Researcher: A binder has to cover greasy side chains on its target without stranding the nearby charges and backbone groups that would otherwise bond to water. Here that problem is posed by an AsnC family transcriptional regulator from Hyphomicrobiales.

The target sequence is: MDQFDVKLLQALQSDGRLSNFELADVVGLSASQCSRRRAALENAGTIASYHAHLDRESLGLGIVVFVQVTLATHSPDNSRRFLKLIESLEEVQEAYALTGEADYLIKATITDLRALSRLLNDVFLPHDSVAHVRSSIVLNRLKQTSQLPLGHLMPADKSKAHPAGRSRSRGNAHPQSKQSRKA

The starting 73-residue minibinder is: SRREEVYRQHKEILLKVVDRIDDAAEISSYARQFLGLWEDFLSDEGKEILRGLASPDAAEEENRAPARAFLRQ

Predicted complex (target, then binder):
Amino acid sequence: MDQFDVKLLQALQSDGRLSNFELADVVGLSASQCSRRRAALENAGTIASYHAHLDRESLGLGIVVFVQVTLATHSPDNSRRFLKLIESLEEVQEAYALTGEADYLIKATITDLRALSRLLNDVFLPHDSVAHVRSSIVLNRLKQTSQLPLGHLMPADKSKAHPAGRSRSRGNAHPQSKQSRKA
Amino acid sequence: SRREEVYRQHKEILLKVVDRIDDAAEISSYARQFLGLWEDFLSDEGKEILRGLASPDAAEEENRAPARAFLRQ
Repeated sequence: MDQFDVKLLQALQSDGRLSNFELADVVGLSASQCSRRRAALENAGTIASYHAHLDRESLGLGIVVFVQVTLATHSPDNSRRFLKLIESLEEVQEAYALTGEADYLIKATITDLRALSRLLNDVFLPHDSVAHVRSSIVLNRLKQTSQLPLGHLMPADKSKAHPAGRSRSRGNAHPQSKQSRKA
Repeated sequence: SRREEVYRQHKEILLKVVDRIDDAAEISSYARQFLGLWEDFLSDEGKEILRGLASPDAAEEENRAPARAFLRQ
């Protein structure tokens, strides 16, 4: 992976709909070079996927909630049952096993407080794996970005490296989890 | 009970809304939703206090202050 691949990744993180001609202008390569490099980054899995970023409020999804879950016991059976539960719930967007007091942190996107009441009262609390839950709604999203910091992949060089001395054979694939989402 | 636990969590949510949100329409929306879910847990006094939040004047301190005091109970 070279500086041009990093520039391509930076541009595509800002706007995944950029054409190869638009990428060429930003990166300083030909459109055909941008096309080949983009395809190689996709094939390597460095570019994992492309997604539309939806505005949840305009879609009637008024609440983002974080639910801290404590399991009734910490047996493998309870953990497995809990994981099956969260896999079945479309409103759950993210789930994390945690160190600390809570066993899991769940992020869900829902319509309103009635939906939150159902999620807690009808889904989580009655489930055999769950001892207790604590929920917090997001009042304001202060920051959200899908952009990864890529500065460590750029040469920090105030004098130009001589081109003949560089190896160019393979990019470093940098597997990334999918998407960051608006809350 | 499960309903009591969820009620307490929604009460904390509404308290944070009253403390941190300045937009009257937003406060009023949360207050109306809360009343619709939890009216059976509220005294007549509590309902009246929260109806003050469920109004165009939700952001005014004369409506916030009594609501804050009630919700902290």

Modeller: Every structure and binding outcome here is computed, with nothing measured. The binder's first helix lies against target residues including L113, S117 and I137, while its second also meets L113 and R114. Residues numbered above 100 always belong to the target. Each step alters the incumbent, the best design so far.

Researcher: Does I21L/L37V leave binding intact?

Modeller: Yes, and it improves predicted binding, so both swaps stay. In a binder loop, L21 rests against target L139, which isoleucine only grazed. On helix 2, V37 keeps leucine's contacts with L113 and R114. Better coverage of L139 may explain the gain, but neither swap is tested alone.

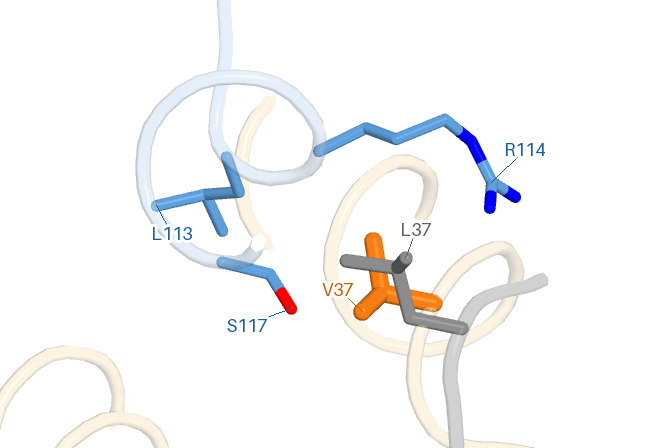
L37V beside target L113, R114 and S117, with the old side chain gray, the new one orange and target residues blue. In every panel, a dashed line is a polar contact in that particular model; some don't hold up in repeat predictions, and the text doesn't count them.

Researcher: With E26V/Q33E, would the binder hold the target more firmly?

Modeller: No, far less firmly in the prediction, and the incumbent stands. On helix 2, E26 lay against target K182, while Q33 touched L113 and hydrogen-bonded to its backbone. The variant has no reliable placement. Glutamate lacks glutamine's hydrogen-bond donor, which could matter, though either swap may be responsible.

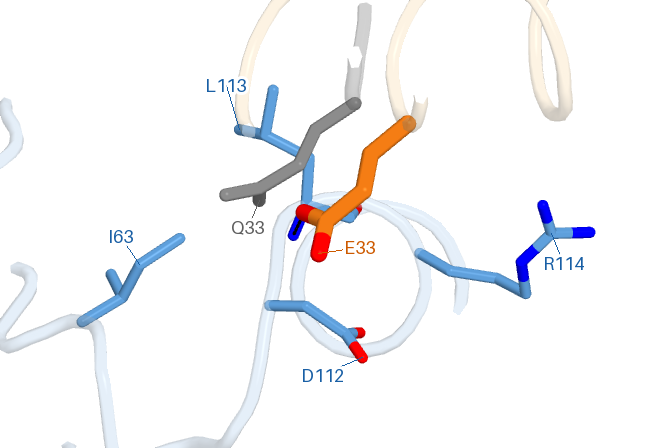
Q33E with target I63, D112, L113 and R114.

Researcher: What's the binding outcome of R3S/V6L?

Modeller: A predicted reduction, so both are dropped. On helix 1, V6 nestled against target L120 and N121, and R3 brushed N121. Leucine may crowd that spot, but the variant's position is too uncertain to tell.

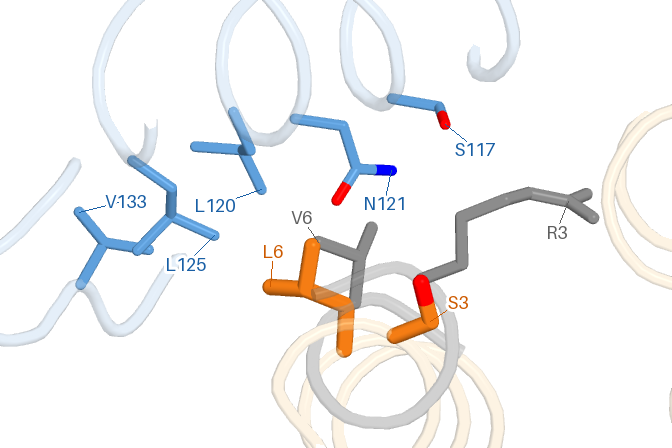
R3S/V6L near target S117, L120, N121 and L125.

Researcher: Does the E26N variant lose affinity for the target?

Modeller: Yes, predicted affinity falls, and the swap is discarded. Glutamate touched target K182, whereas asparagine finds no lasting partner, perhaps because it is too short.

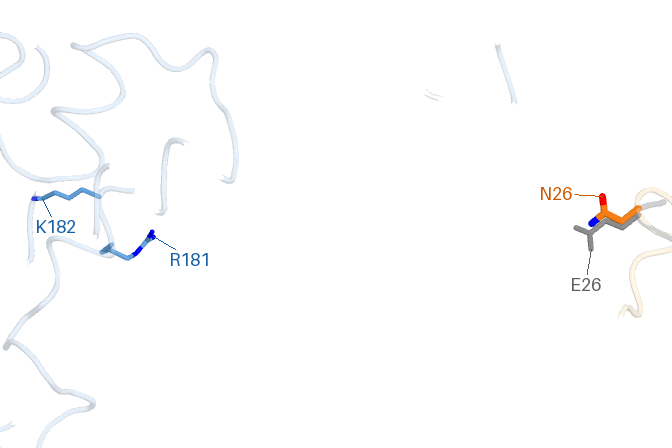
E26N with target R181 and K182.

Researcher: Does E26R/W38F leave binding intact?

Modeller: Yes, and modelled binding improves, making this the incumbent. R26 trades the K182 contact for hydrogen bonds to target N140 and the backbone of L139, a job suited to arginine's reach and donor groups. Further along helix 2, F38 skims S117, where tryptophan skimmed both S117 and N121. The new bonds are a plausible cause, although W38F may contribute.

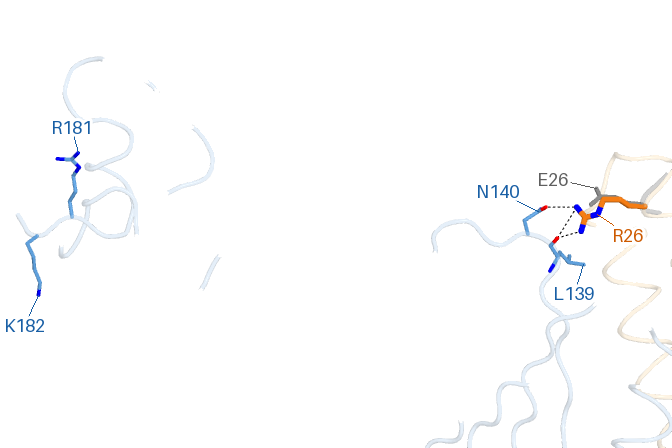
E26R with target L139, N140, R181 and K182.

Researcher: Would R20H/F34I give a firmer hold?

Modeller: No, a much weaker one is predicted, so neither stays. R20 on helix 1 leaned on target L139, and F34 on helix 2 only grazed L113. The variant cannot be placed confidently. Histidine may lack the reach, or F34 may support the binder's own fold.

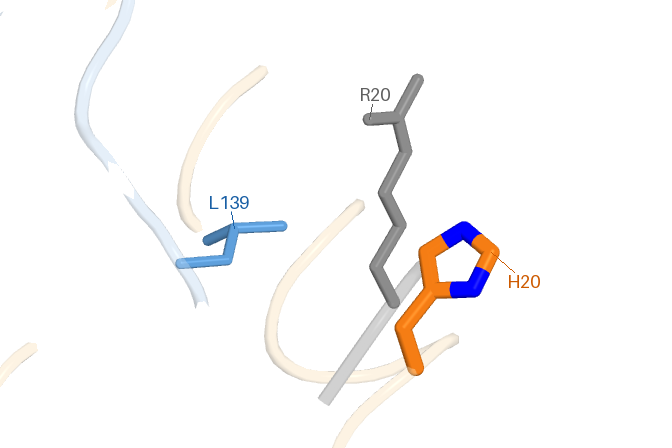
R20H beside target L139.

Researcher: What does S55T do to binding?

Modeller: No meaningful shift is predicted, and serine remains. Neither side chain makes a persistent target contact from this binder loop.

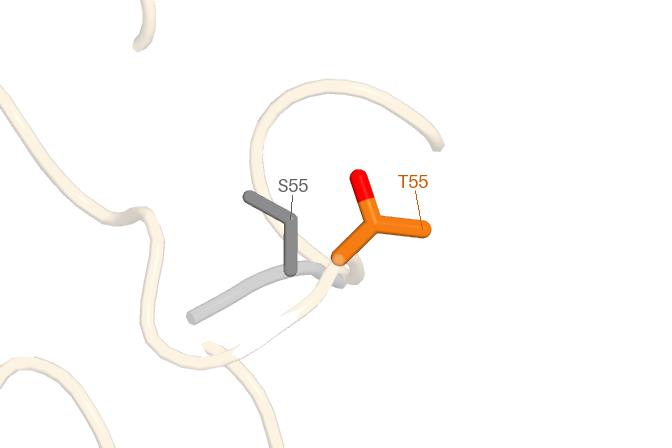
S55T, with no target residue close enough to draw.

Researcher: Does E5R cost affinity?

Modeller: Yes, computed affinity drops, so E5 stays. This helix 1 glutamate lightly touched target H132, while arginine lightly touches L125 and A131. Such marginal contacts don't explain the loss.

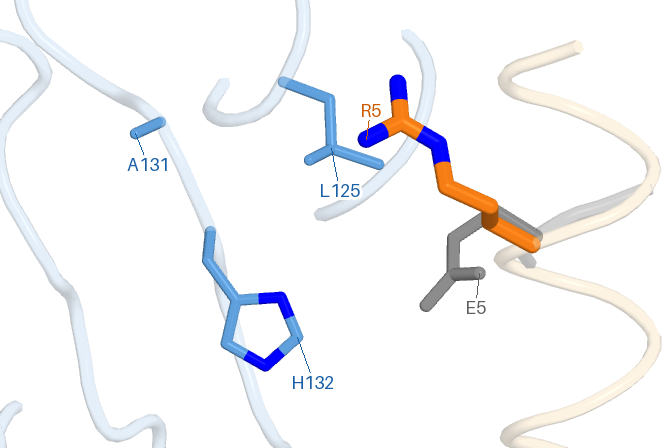
E5R near target L125, A131 and H132.

Researcher: Does binding survive R20K/V37L?

Modeller: Yes, essentially untouched in the model, and the incumbent is unchanged. K20 lies on target L139 as arginine did, plausibly because both have long hydrocarbon stems. L37 adds L113 and S117 to valine's contact with R114, but the backbone of binder G36 loses its hydrogen bond to R114. Those changes may cancel.

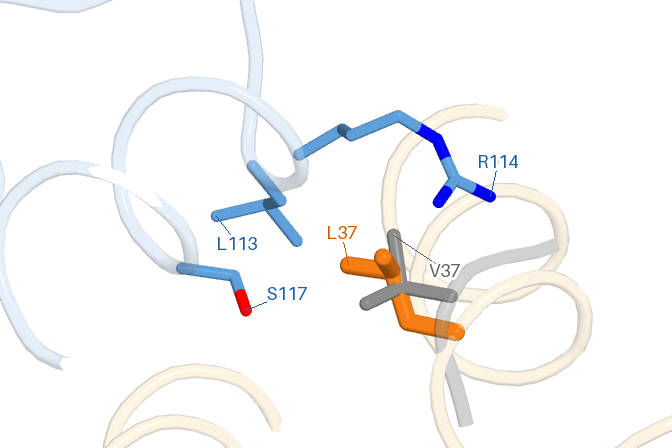
V37L with target L113, R114 and S117.

Researcher: With H10L, would the binder hold on more firmly?

Modeller: Yes, more firmly by prediction, and L10 is carried forward. On helix 1, histidine touched target L113, L116 and S117 and hydrogen-bonded to the L113 backbone. Leucine simply sits against L116. Elsewhere, the binder's R3 backbone gains a hydrogen bond to N121, and Q9 loses one to S135. The inference is that a nonpolar side chain suits this leucine-rich patch better than a polar ring.

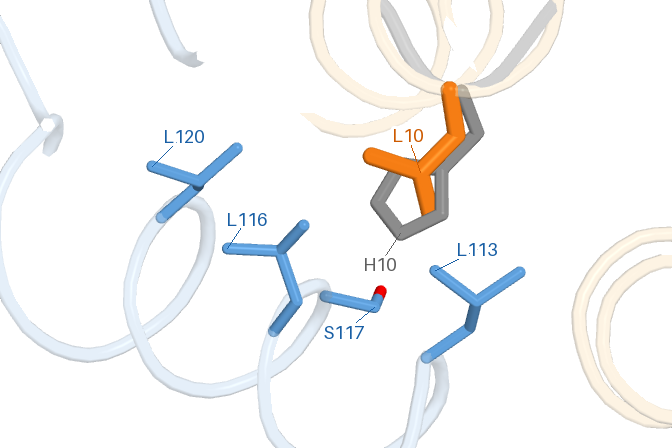
H10L among target L113, L116, S117 and L120.

Researcher: What's the outcome of S29E/G36D?

Modeller: An improvement in predicted binding, so both helix 2 swaps join the incumbent. D36 keeps glycine's backbone hydrogen bond to target R114 and adds a salt bridge to it. Position 29 has no stable target contact before or after. Charge pairing is the likely explanation, though G36D isn't isolated.

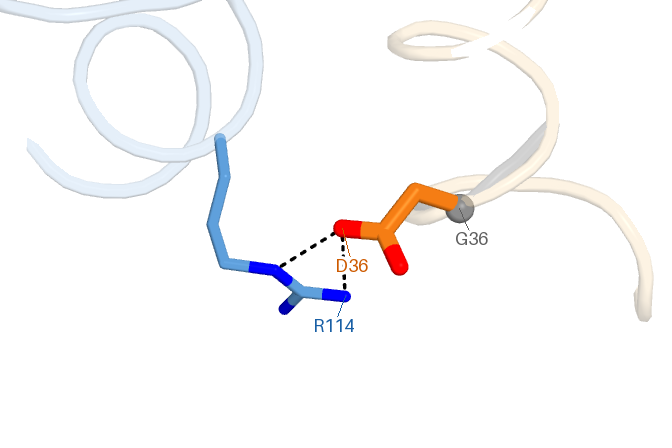
G36D beside target R114.

Researcher: Does the D36E/V37Q variant lose affinity?

Modeller: Yes, it is expected to, and it is set aside. E36 retains the salt bridge to target R114 but loses the backbone hydrogen bond. Q37 still touches R114 and adds a hydrogen bond to S117. Meanwhile, binder L21 loses its packing against L139, and Q33 its packing against D112, suggesting that the longer side chains disturb the wider fit.

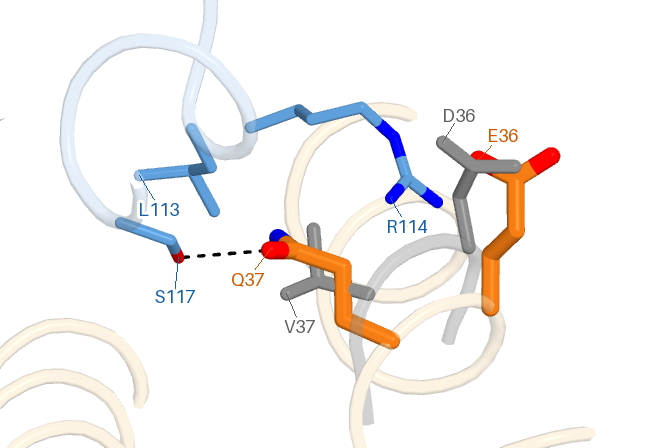
D36E/V37Q with target L113, R114 and S117.

Researcher: Does I13F leave binding intact?

Modeller: No, it impairs predicted binding, so I13 stays. From helix 1, isoleucine rested on the target strand at S135 and I137. Phenylalanine meets L113, I137 and L139, and binder Q9 regains its bond to S135, but binder Y30 loses contact with I137. The ring may be crowding its neighbour.

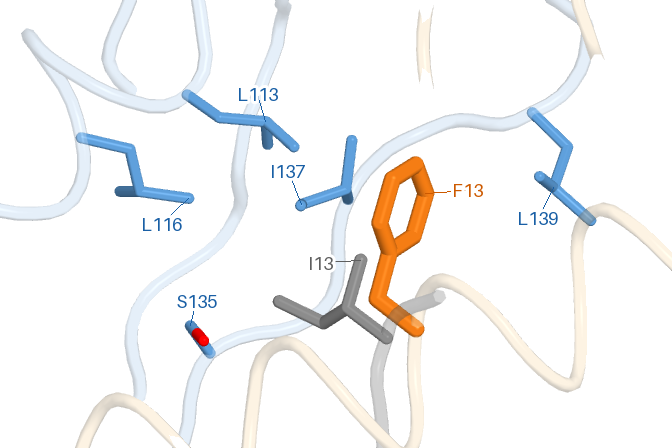
I13F among target L113, S135, I137 and L139.

Researcher: Would Y30W/V37I tighten the hold?

Modeller: No, the modelled hold loosens, and neither swap is kept. On helix 2, W30 covers target I63, L113 and I137 just as tyrosine did, and I37 adds L113 to the R114 contact. Binder Q33, however, slips off D112. Extra bulk may be unwelcome, though the two effects can't be separated.

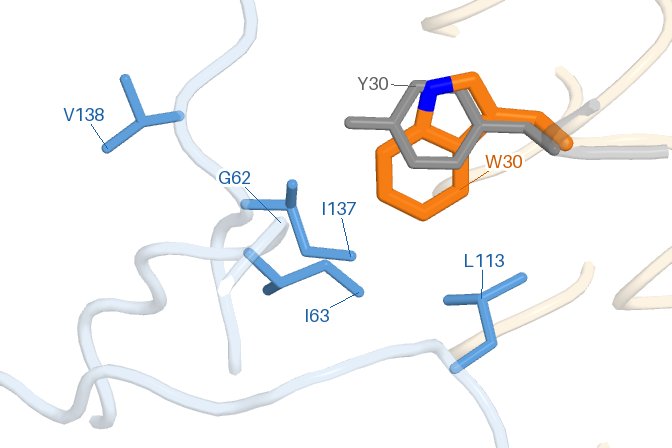
Y30W with target I63, L113 and I137.

Researcher: What happens to binding with R3Y/F34L?

Modeller: A large predicted reduction, so the incumbent stands. Y3 lies against target N121 but lacks the backbone hydrogen bond that R3 made to it. L34 only brushes L113, like phenylalanine. These small changes don't readily account for so large a loss.

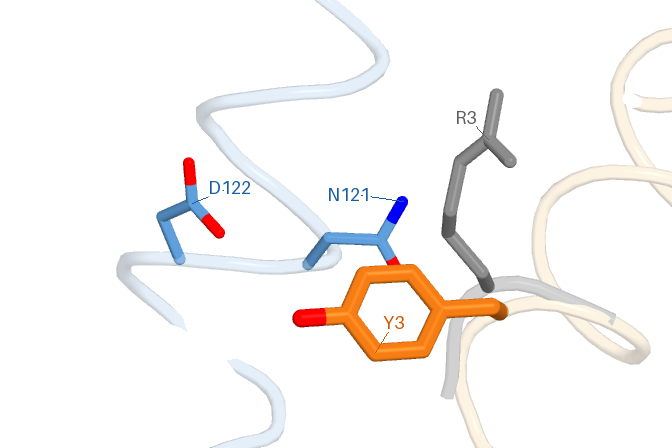
R3Y beside target N121 and D122.

Researcher: Does the L10H/R26E variant lose affinity?

Modeller: Yes, predicted affinity falls sharply, and both reversions are rejected. H10 recovers its old contacts with target L113, L116 and S117, while E26 gives up the bonds to L139 and N140 and finds no steady replacement. That agrees with the earlier steps without showing how much each swap costs.

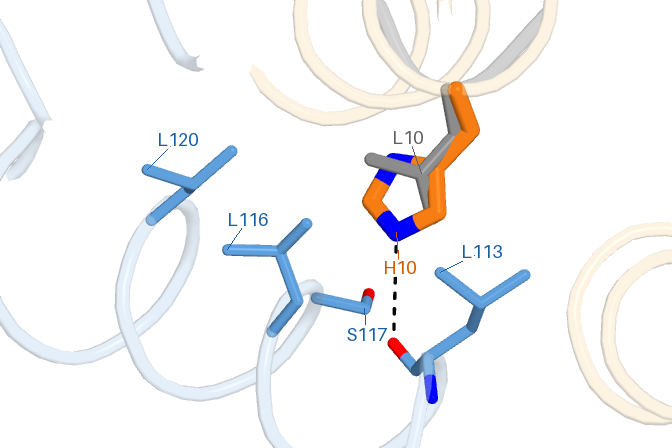
L10H among target L113, L116, S117 and L120.

Researcher: Which design comes out best overall?

Modeller: The one carrying H10L/I21L/E26R/S29E/G36D/L37V/W38F. It is predicted to bind far better than the start, with a confidently modelled interface.

Its sequence is: SRREEVYRQLKEILLKVVDRLDDAARISEYARQFLDVFEDFLSDEGKEILRGLASPDAAEEENRAPARAFLRQ

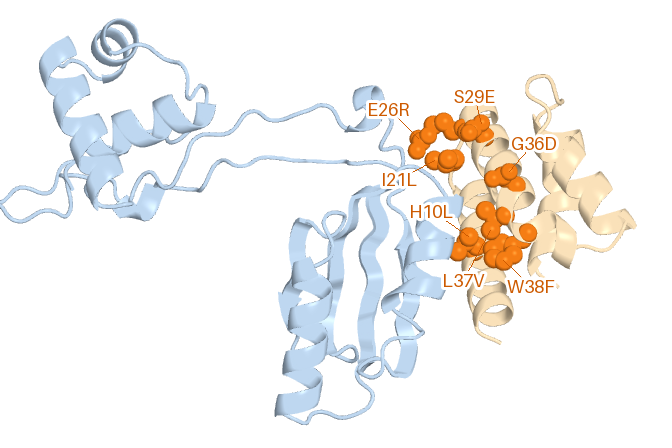
The final complex, with the target pale blue, the binder pale orange and side chains that differ from the start as orange spheres.

Researcher: So what does this target want from a binder?

Modeller: The predictions favor a closely fitted nonpolar centre: binder V6 against target L120, L10 against L116, I13 against I137, and Y30 across target I63, L113 and I137. L21 and a long side chain at 20 cover L139.

Around that centre they favor well-placed polar groups. Binder Q9 bonds to the target backbone at V133 and S135, Q33 to the backbone of L113, and R2 and the R3 backbone to N121. A long donor at 26 reaches L139 and N140, and a short acid at 36, beside a compact valine, pairs with R114.

They argue against histidine at 10, phenylalanine at 13, asparagine at 26 and arginine at 5. Paired swaps also suggest caution about enlarging V6, Y30 or D36, charging position 33, or replacing F34. Touching more of the target does not reliably improve predicted binding, especially when neighbouring residues lose their own contacts.